Mutating a minibinder against a YCII-related protein

The target was the YCII-related domain-containing protein from Tessaracoccus.

Target sequence: MPQFLLSVIHDGKPFAEDADQSEIFAAVDALNREMMDAGAWVFAGGLTPPSDARYVTSEGVVVEGPVLQYPDQVNGFWVIDVEDDAAALDWAKRAVATGCNPTVEVRPFQG

Starting binder sequence: SAYSEEEQERIMRRNAERELRTMKEIARRKGMTRAEKREEFLYMKMTPGGGGLTEDDLEELLND

The predicted pose of the binder on its target:
Amino acid sequence: MPQFLLSVIHDGKPFAEDADQSEIFAAVDALNREMMDAGAWVFAGGLTPPSDARYVTSEGVVVEGPVLQYPDQVNGFWVIDVEDDAAALDWAKRAVATGCNPTVEVRPFQG
Amino acid sequence: SAYSEEEQERIMRRNAERELRTMKEIARRKGMTRAEKREEFLYMKMTPGGGGLTEDDLEELLND
């Protein structure tokens, strides 16, 4: 089956109130388990805040910070193995519905 | 192929352990306060990989 990268985009805004956070944590945990139950889960990982990023220029220079100075930054991703684009988009809609972050970008792997 | 419940628990724990190690390394390098460590932990819990992190993991980070 084809594989897709689901990139989670954090918008730089504060996370929800404490009570809502507990529900969000549970929903993310449940989503991972649902993906695993369905055989769709390949990998999931979080990235540290963008303040930890560094980049290397074409001249080989190491620069502190993210390349793009936008508030919107990738904070993690899933790699999933599913039947088609529609299945991947369905998982992405469920990911957004957890409330952990406002946006998930879906990109197929070349393979 | 679907994962068994036992496999799911192993994967979730493995991922959480990896994230905890990363947070500790960064916290040591930056000399983070307890408050900064708590914010880092919250940030990581809100990612796709954060579902396995526990209160014991937070305490381990804070006391590192």

All structures and binding effects here were computed, so experiments might show something different.

Trial 1 made E9M, and the prediction was worse binding. Glu9, in the binder's first helix, had formed a salt bridge with target Arg33, whereas methionine only grazed that residue. Losing the charge pair probably explained the decline, and the starting sequence remained the working design.

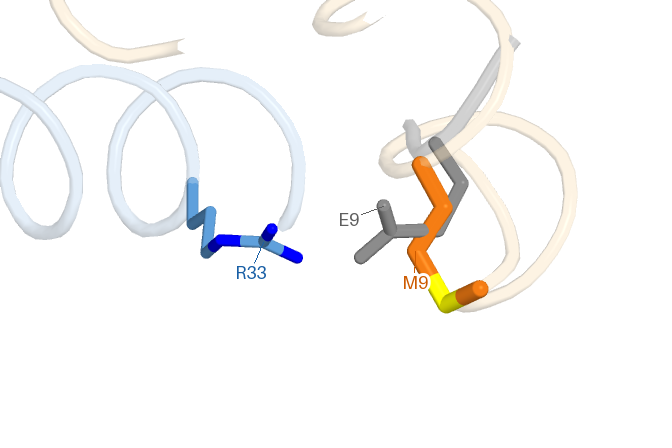
E9M beside target Arg33, with the old side chain in gray, the new one in orange and the target in blue. In every panel, a dashed line is a polar contact in that particular model; only those that persist from model to model count as bonds in the text.

In trial 2, the predicted effect of Y3H/K30D/Y43F was weaker binding. In the binder's opening loop, His3 kept Tyr3's contacts with target Met36 but lost its packing and hydrogen bond to target Trp41. Asp30, in the first helix, gave up a salt bridge to target Asp52. Phe43, in the second helix, lost target His10, Thr48 and Pro49. Any of these losses could have mattered, and none of the mutations was kept.

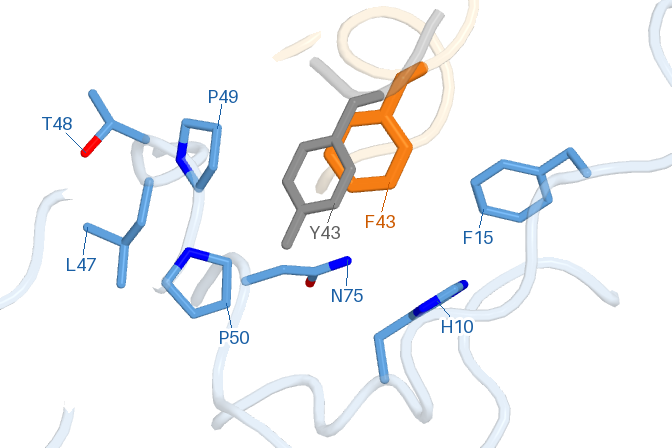
Y43F among target His10, Phe15, Thr48, Pro49 and Asn75.

Trial 3 changed the binder by E19V/G51L, and predicted binding improved. Val19, in the first helix, gave up a hydrogen bond to the backbone of target Gly46. In the loop after the second helix, Gly51 had only brushed target Asp29, but leucine rested against target Asn32 and Trp41. This added packing plausibly outweighed the lost bond, though neither mutation was tested alone. Both entered the working design.

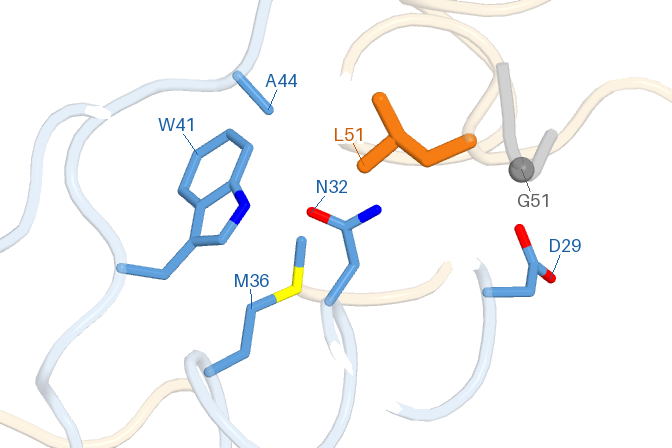
G51L near target Asp29, Asn32 and Trp41.

For G49A in trial 4, the computed verdict was far worse binding. The binder's loop residue Gly49 had skimmed the target strand from Ala44 to Gly46. Alanine pressed against target Gly45 and Gly46, while binder Pro48 lost its backbone hydrogen bond to target Asn32. Even a methyl group may have been too bulky for the loop to seat properly, so glycine stayed.

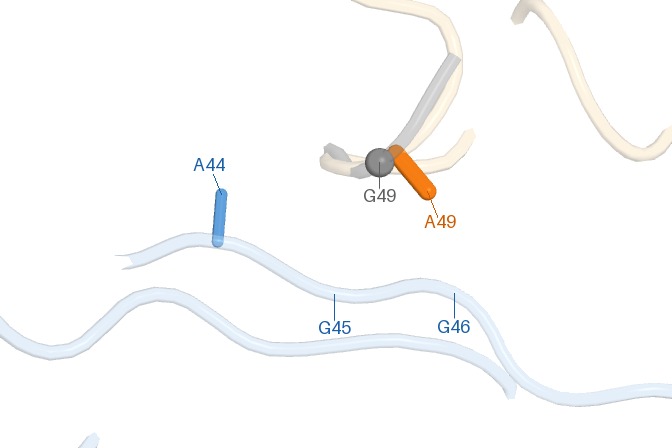
G49A beside target Ala44, Gly45 and Gly46.

The expected effect of K30Y/G49L in trial 5 was much weaker binding. The variant could not be placed reliably on the target, leaving its contacts unknown. Tyrosine removed the charge that had paired with target Asp52, and leucine probably crowded the spot where alanine had already fared badly. Both were discarded.

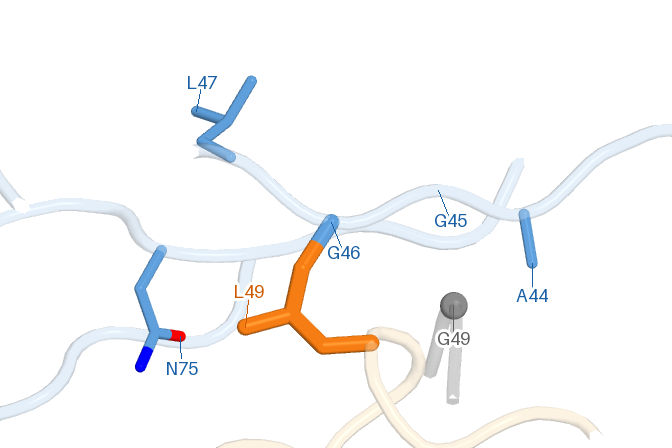
G49L with target Ala44, Gly45, Gly46, Leu47 and Asn75.

Trial 6 altered the binder with L42W/P48L, which impaired predicted binding. Leu42, in the second helix, had leaned on target Phe25, but tryptophan found no stable partner. In the following loop, Pro48 had nestled against target Val8, Gly76, Phe77 and Trp78. Leucine kept the aromatic contacts and reached target Gly45, but lost the others and the hydrogen bond to target Asn32. Binder Met46 and Thr47 also lost contacts, suggesting that proline's rigid ring had organized this stretch. The pair was dropped.

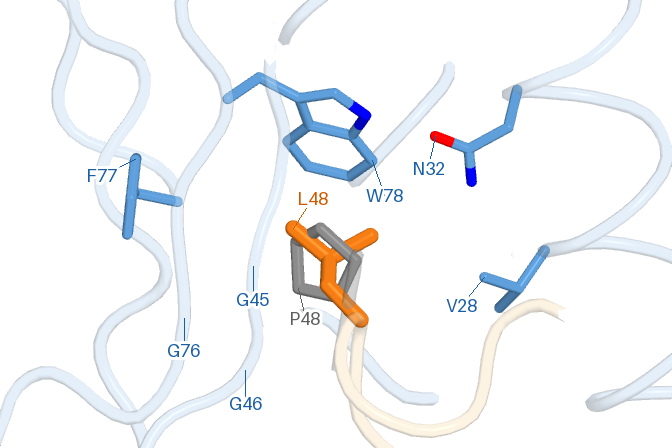
P48L with target Asn32, Gly45, Phe77 and Trp78.

Y3R/M46Y, in trial 7, was predicted to bind far worse. Binder Tyr3 had held target Met36 and Trp41, while Met46, ending the second helix, had lain among target Phe15, Gln21, Ile24, Phe25 and Cys100. A rigid, polar-tipped tyrosine may have suited that largely hydrophobic site poorly, but no dependable model of the complex emerged to show the cause. Neither mutation was retained.

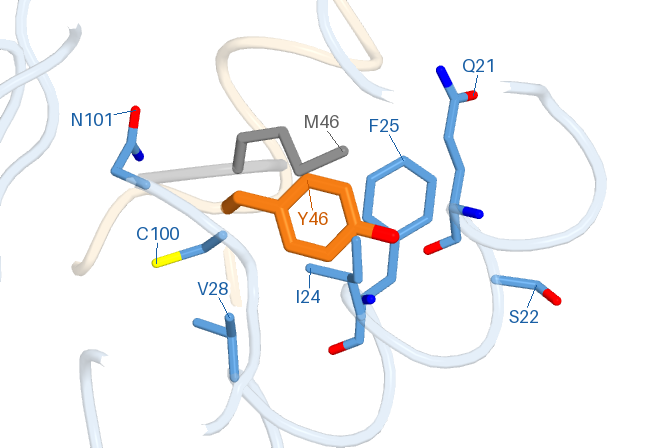
M46Y laid onto the earlier design's pose, near target Gln21, Ile24, Phe25 and Cys100.

In trial 8, the modelled effect of E9Y/Y43V/K45M was that binding became much weaker. Binder Tyr9 lost the salt bridge to target Arg33, and Val43 traded target Phe15, Pro49 and Asn75 for His10. Met45, in the second helix, kept target Phe25 and added Val28. The binder shifted, and its Tyr3 lost hydrogen bonds to target Met36 and Trp41, so the harm seemed to spread beyond the mutated sites. The working design stood.

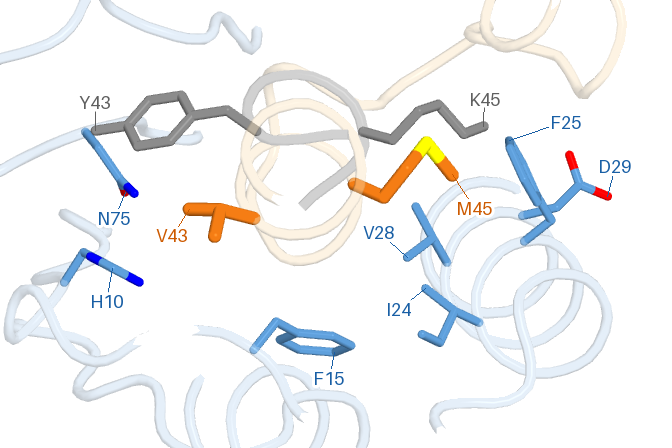
Y43V/K45M with target His10, Phe15, Phe25 and Val28.

Trial 9 introduced M12A/Y43V/P48K, and a large loss of predicted binding followed. The mutations shortened binder Met12, which had met target Arg33 from the first helix, removed the Tyr43 ring and replaced Pro48 with a charged residue. Lysine would probably be costly to bury against target Phe77 and Trp78, but the binding mode was too uncertain to confirm this. The variant was set aside.

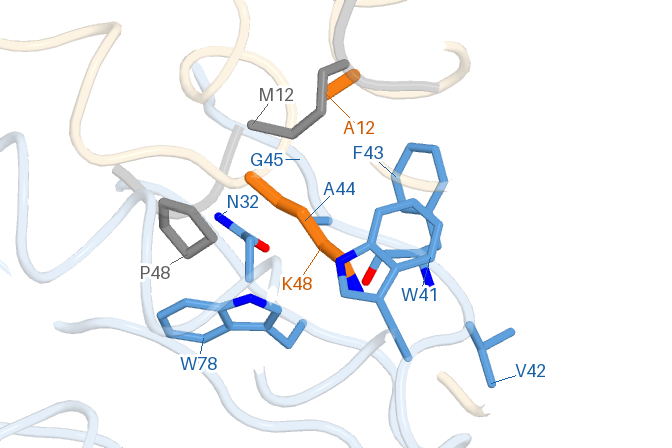
M12A/P48K laid onto the earlier design's pose, near target Asn32, Trp41 and Trp78.

Trial 10 made M46I alone, and the prediction was better binding. Isoleucine kept methionine's contact with target Phe15 and reached His10, while giving up other packing and a backbone hydrogen bond to target Asn101. Nearby, binder Phe41 gained target Phe25 and binder Leu42 gained target Gln21. The compact, branched side chain may have let the second helix settle more favorably. Ile46 joined the working design.

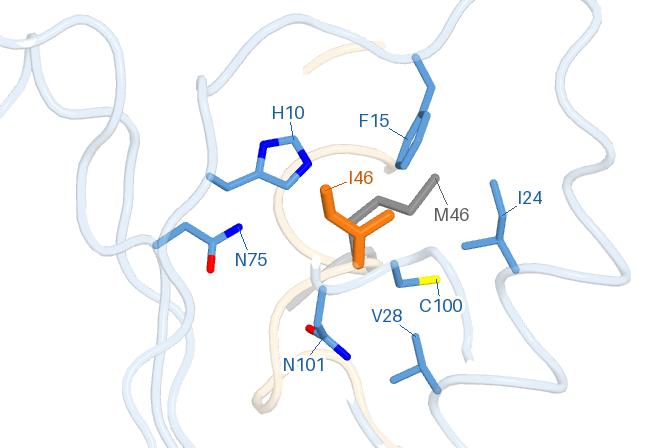
M46I among target His10, Phe15, Ile24, Cys100 and Asn101.

The expected result of L42G in trial 11 was much weaker binding. Binder Leu42 had covered target Gln21 and Phe25, and without it no bound arrangement could be trusted. Glycine offers no side chain and tends to destabilize helices. Together with the tryptophan variant, this suggested a need for a medium-sized hydrophobic residue, and leucine stayed.

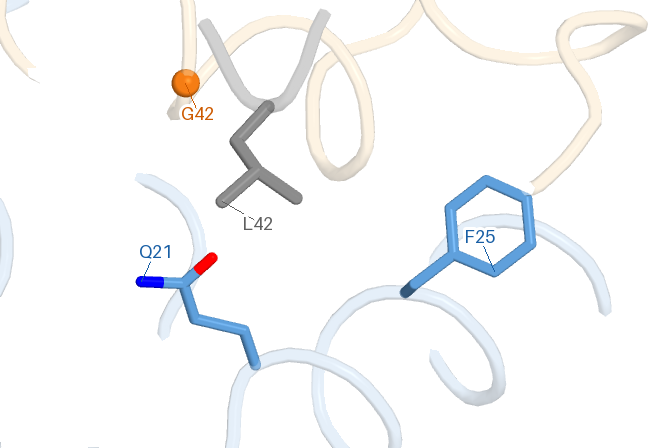
L42G beside target Gln21 and Phe25.

Trial 12 changed the binder by K45I, which sharply impaired predicted binding. Lys45 had done two jobs, laying its carbon chain across target Phe25 and Val28 and pairing its charge with target Asp29. Isoleucine kept only the Phe25 contact. The binder also shifted, pulling its Tyr3 off target Met36. Both length and charge appeared useful here, so lysine was retained.

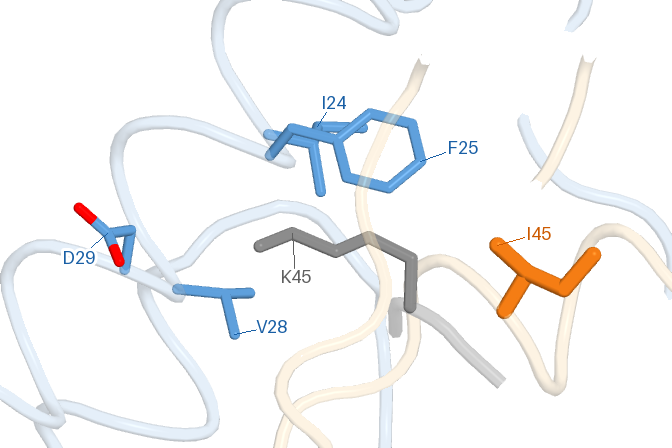
K45I with target Phe25, Val28 and Asp29.

For M12L/E40D in trial 13, the computed call was far worse binding. Binder residue 12 moved from target Asp29 and Arg33 to Met36, and the shorter Asp40, in the second helix, scarcely reached target Pro49. Binder Phe41 and Leu42 lost the contacts they had gained in trial 10. These modest changes did not clearly explain so large a decline. Both mutations were rejected.

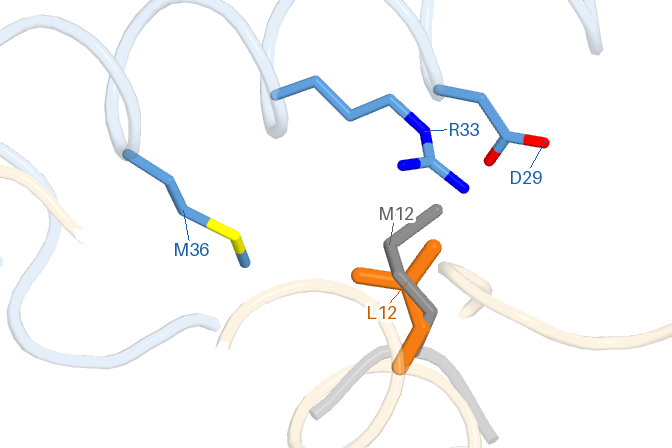
M12L near target Asp29, Arg33 and Met36.

In trial 14, Y3E/E9Y was predicted to weaken binding greatly. No reliable placement was found for the variant. It lacked both the aromatic ring that had lain against target Met36 and Trp41 and the acid that had paired with target Arg33, which probably loosened the binder's N-terminal end. The working design was unchanged.

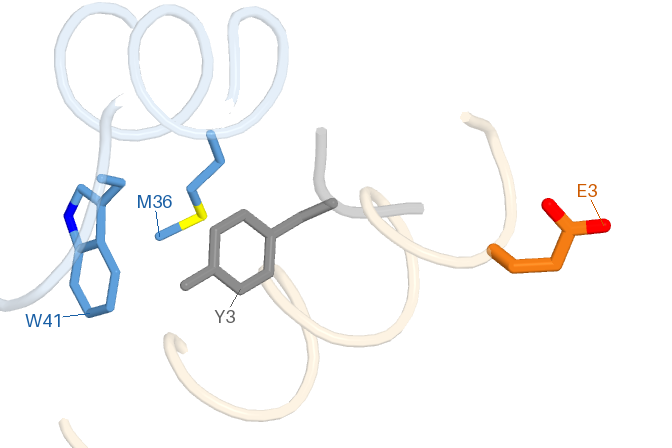
Y3E laid onto the earlier design's pose, beside target Met36 and Trp41.

Trial 15 applied E39S/K45Y, and a steep fall in modelled binding followed. In the second helix, Glu39 had lacked a lasting partner, and serine merely brushed target Pro14. Binder Tyr45 lost target Phe25 and the salt bridge to Asp29, and hardly met Val28. Given the K45I result, losing lysine seemed the likelier cause. Neither mutation was carried forward.

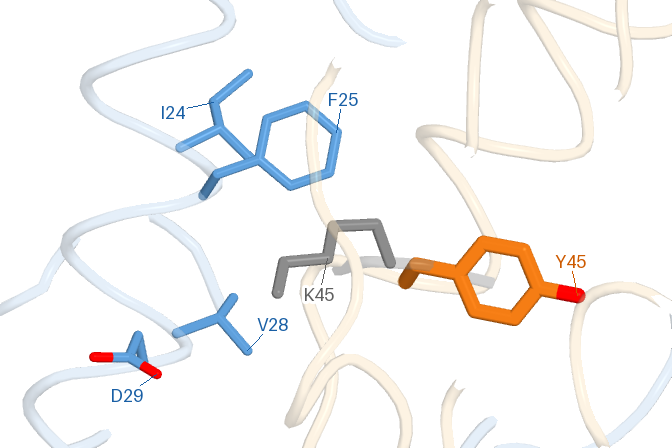
K45Y with target Phe25, Val28 and Asp29.

Trial 16 made S1G/E40M/L51Y, and the prediction was better binding. The binder's first residue stayed at the fringe of the interface, and Met40 gave up glutamate's contact with target Pro49. Binder Tyr51 kept leucine's contacts with target Asn32 and Trp41 and extended to Ala44. Its broader ring was a plausible source of the gain, although it was not tested separately. All three entered the working design.

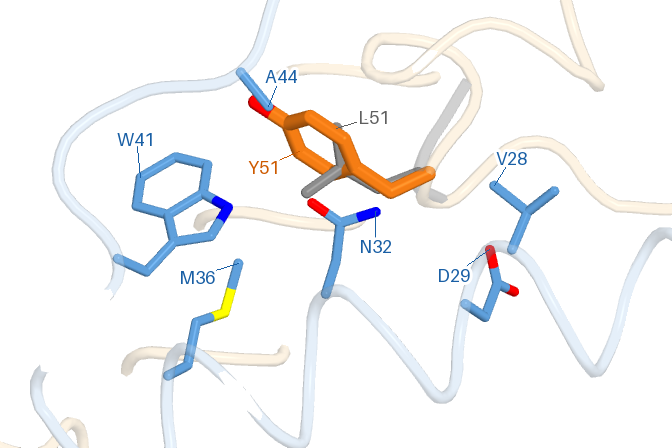
L51Y among target Asn32, Trp41 and Ala44.

The best design overall carried S1G/E19V/E40M/M46I/G51Y. It was predicted to bind far better than the starting binder, with a confidently modelled interface.

Final binder sequence: GAYSEEEQERIMRRNAERVLRTMKEIARRKGMTRAEKREMFLYMKITPGGYGLTEDDLEELLND

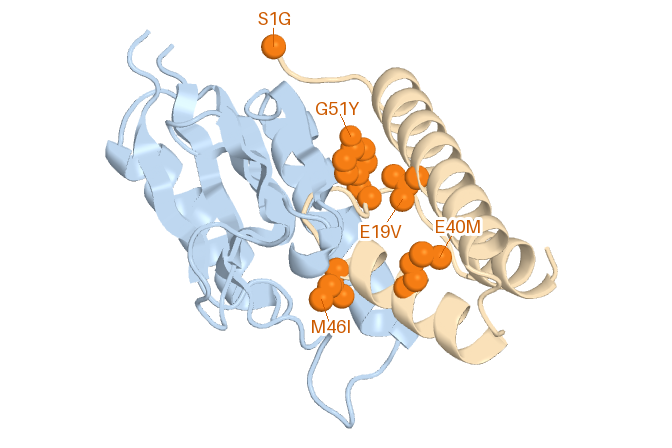
The final complex, with the target in pale blue, the binder in pale orange and side chains that differ from the start as orange spheres.

Against this target, the predictions favored a close-fitting binder loop, with rigid Pro48 against target Phe77 and Trp78, tiny Gly49 over the strand at target Gly45, and a large residue such as Tyr51 reaching target Trp41. In the second helix they favored medium-sized hydrophobic residues, Leu42 and Ile46, around target Phe15 and Phe25, and long, positive Lys45 beside target Asp29. Near the binder's N terminus, they favored aromatic Tyr3 on target Met36 and Trp41 and acidic Glu9 facing target Arg33.

The evidence was clearest at binder positions 9, 42, 45, 46 and 49, each of which was mutated alone. Support for Tyr3, Met12, Tyr43, Pro48 and Tyr51 came only from combined mutations. Above all, the predictions argued against adding bulk at position 49, stripping the side chain from position 42, or trading the salt bridges at positions 9 and 45 for uncharged residues.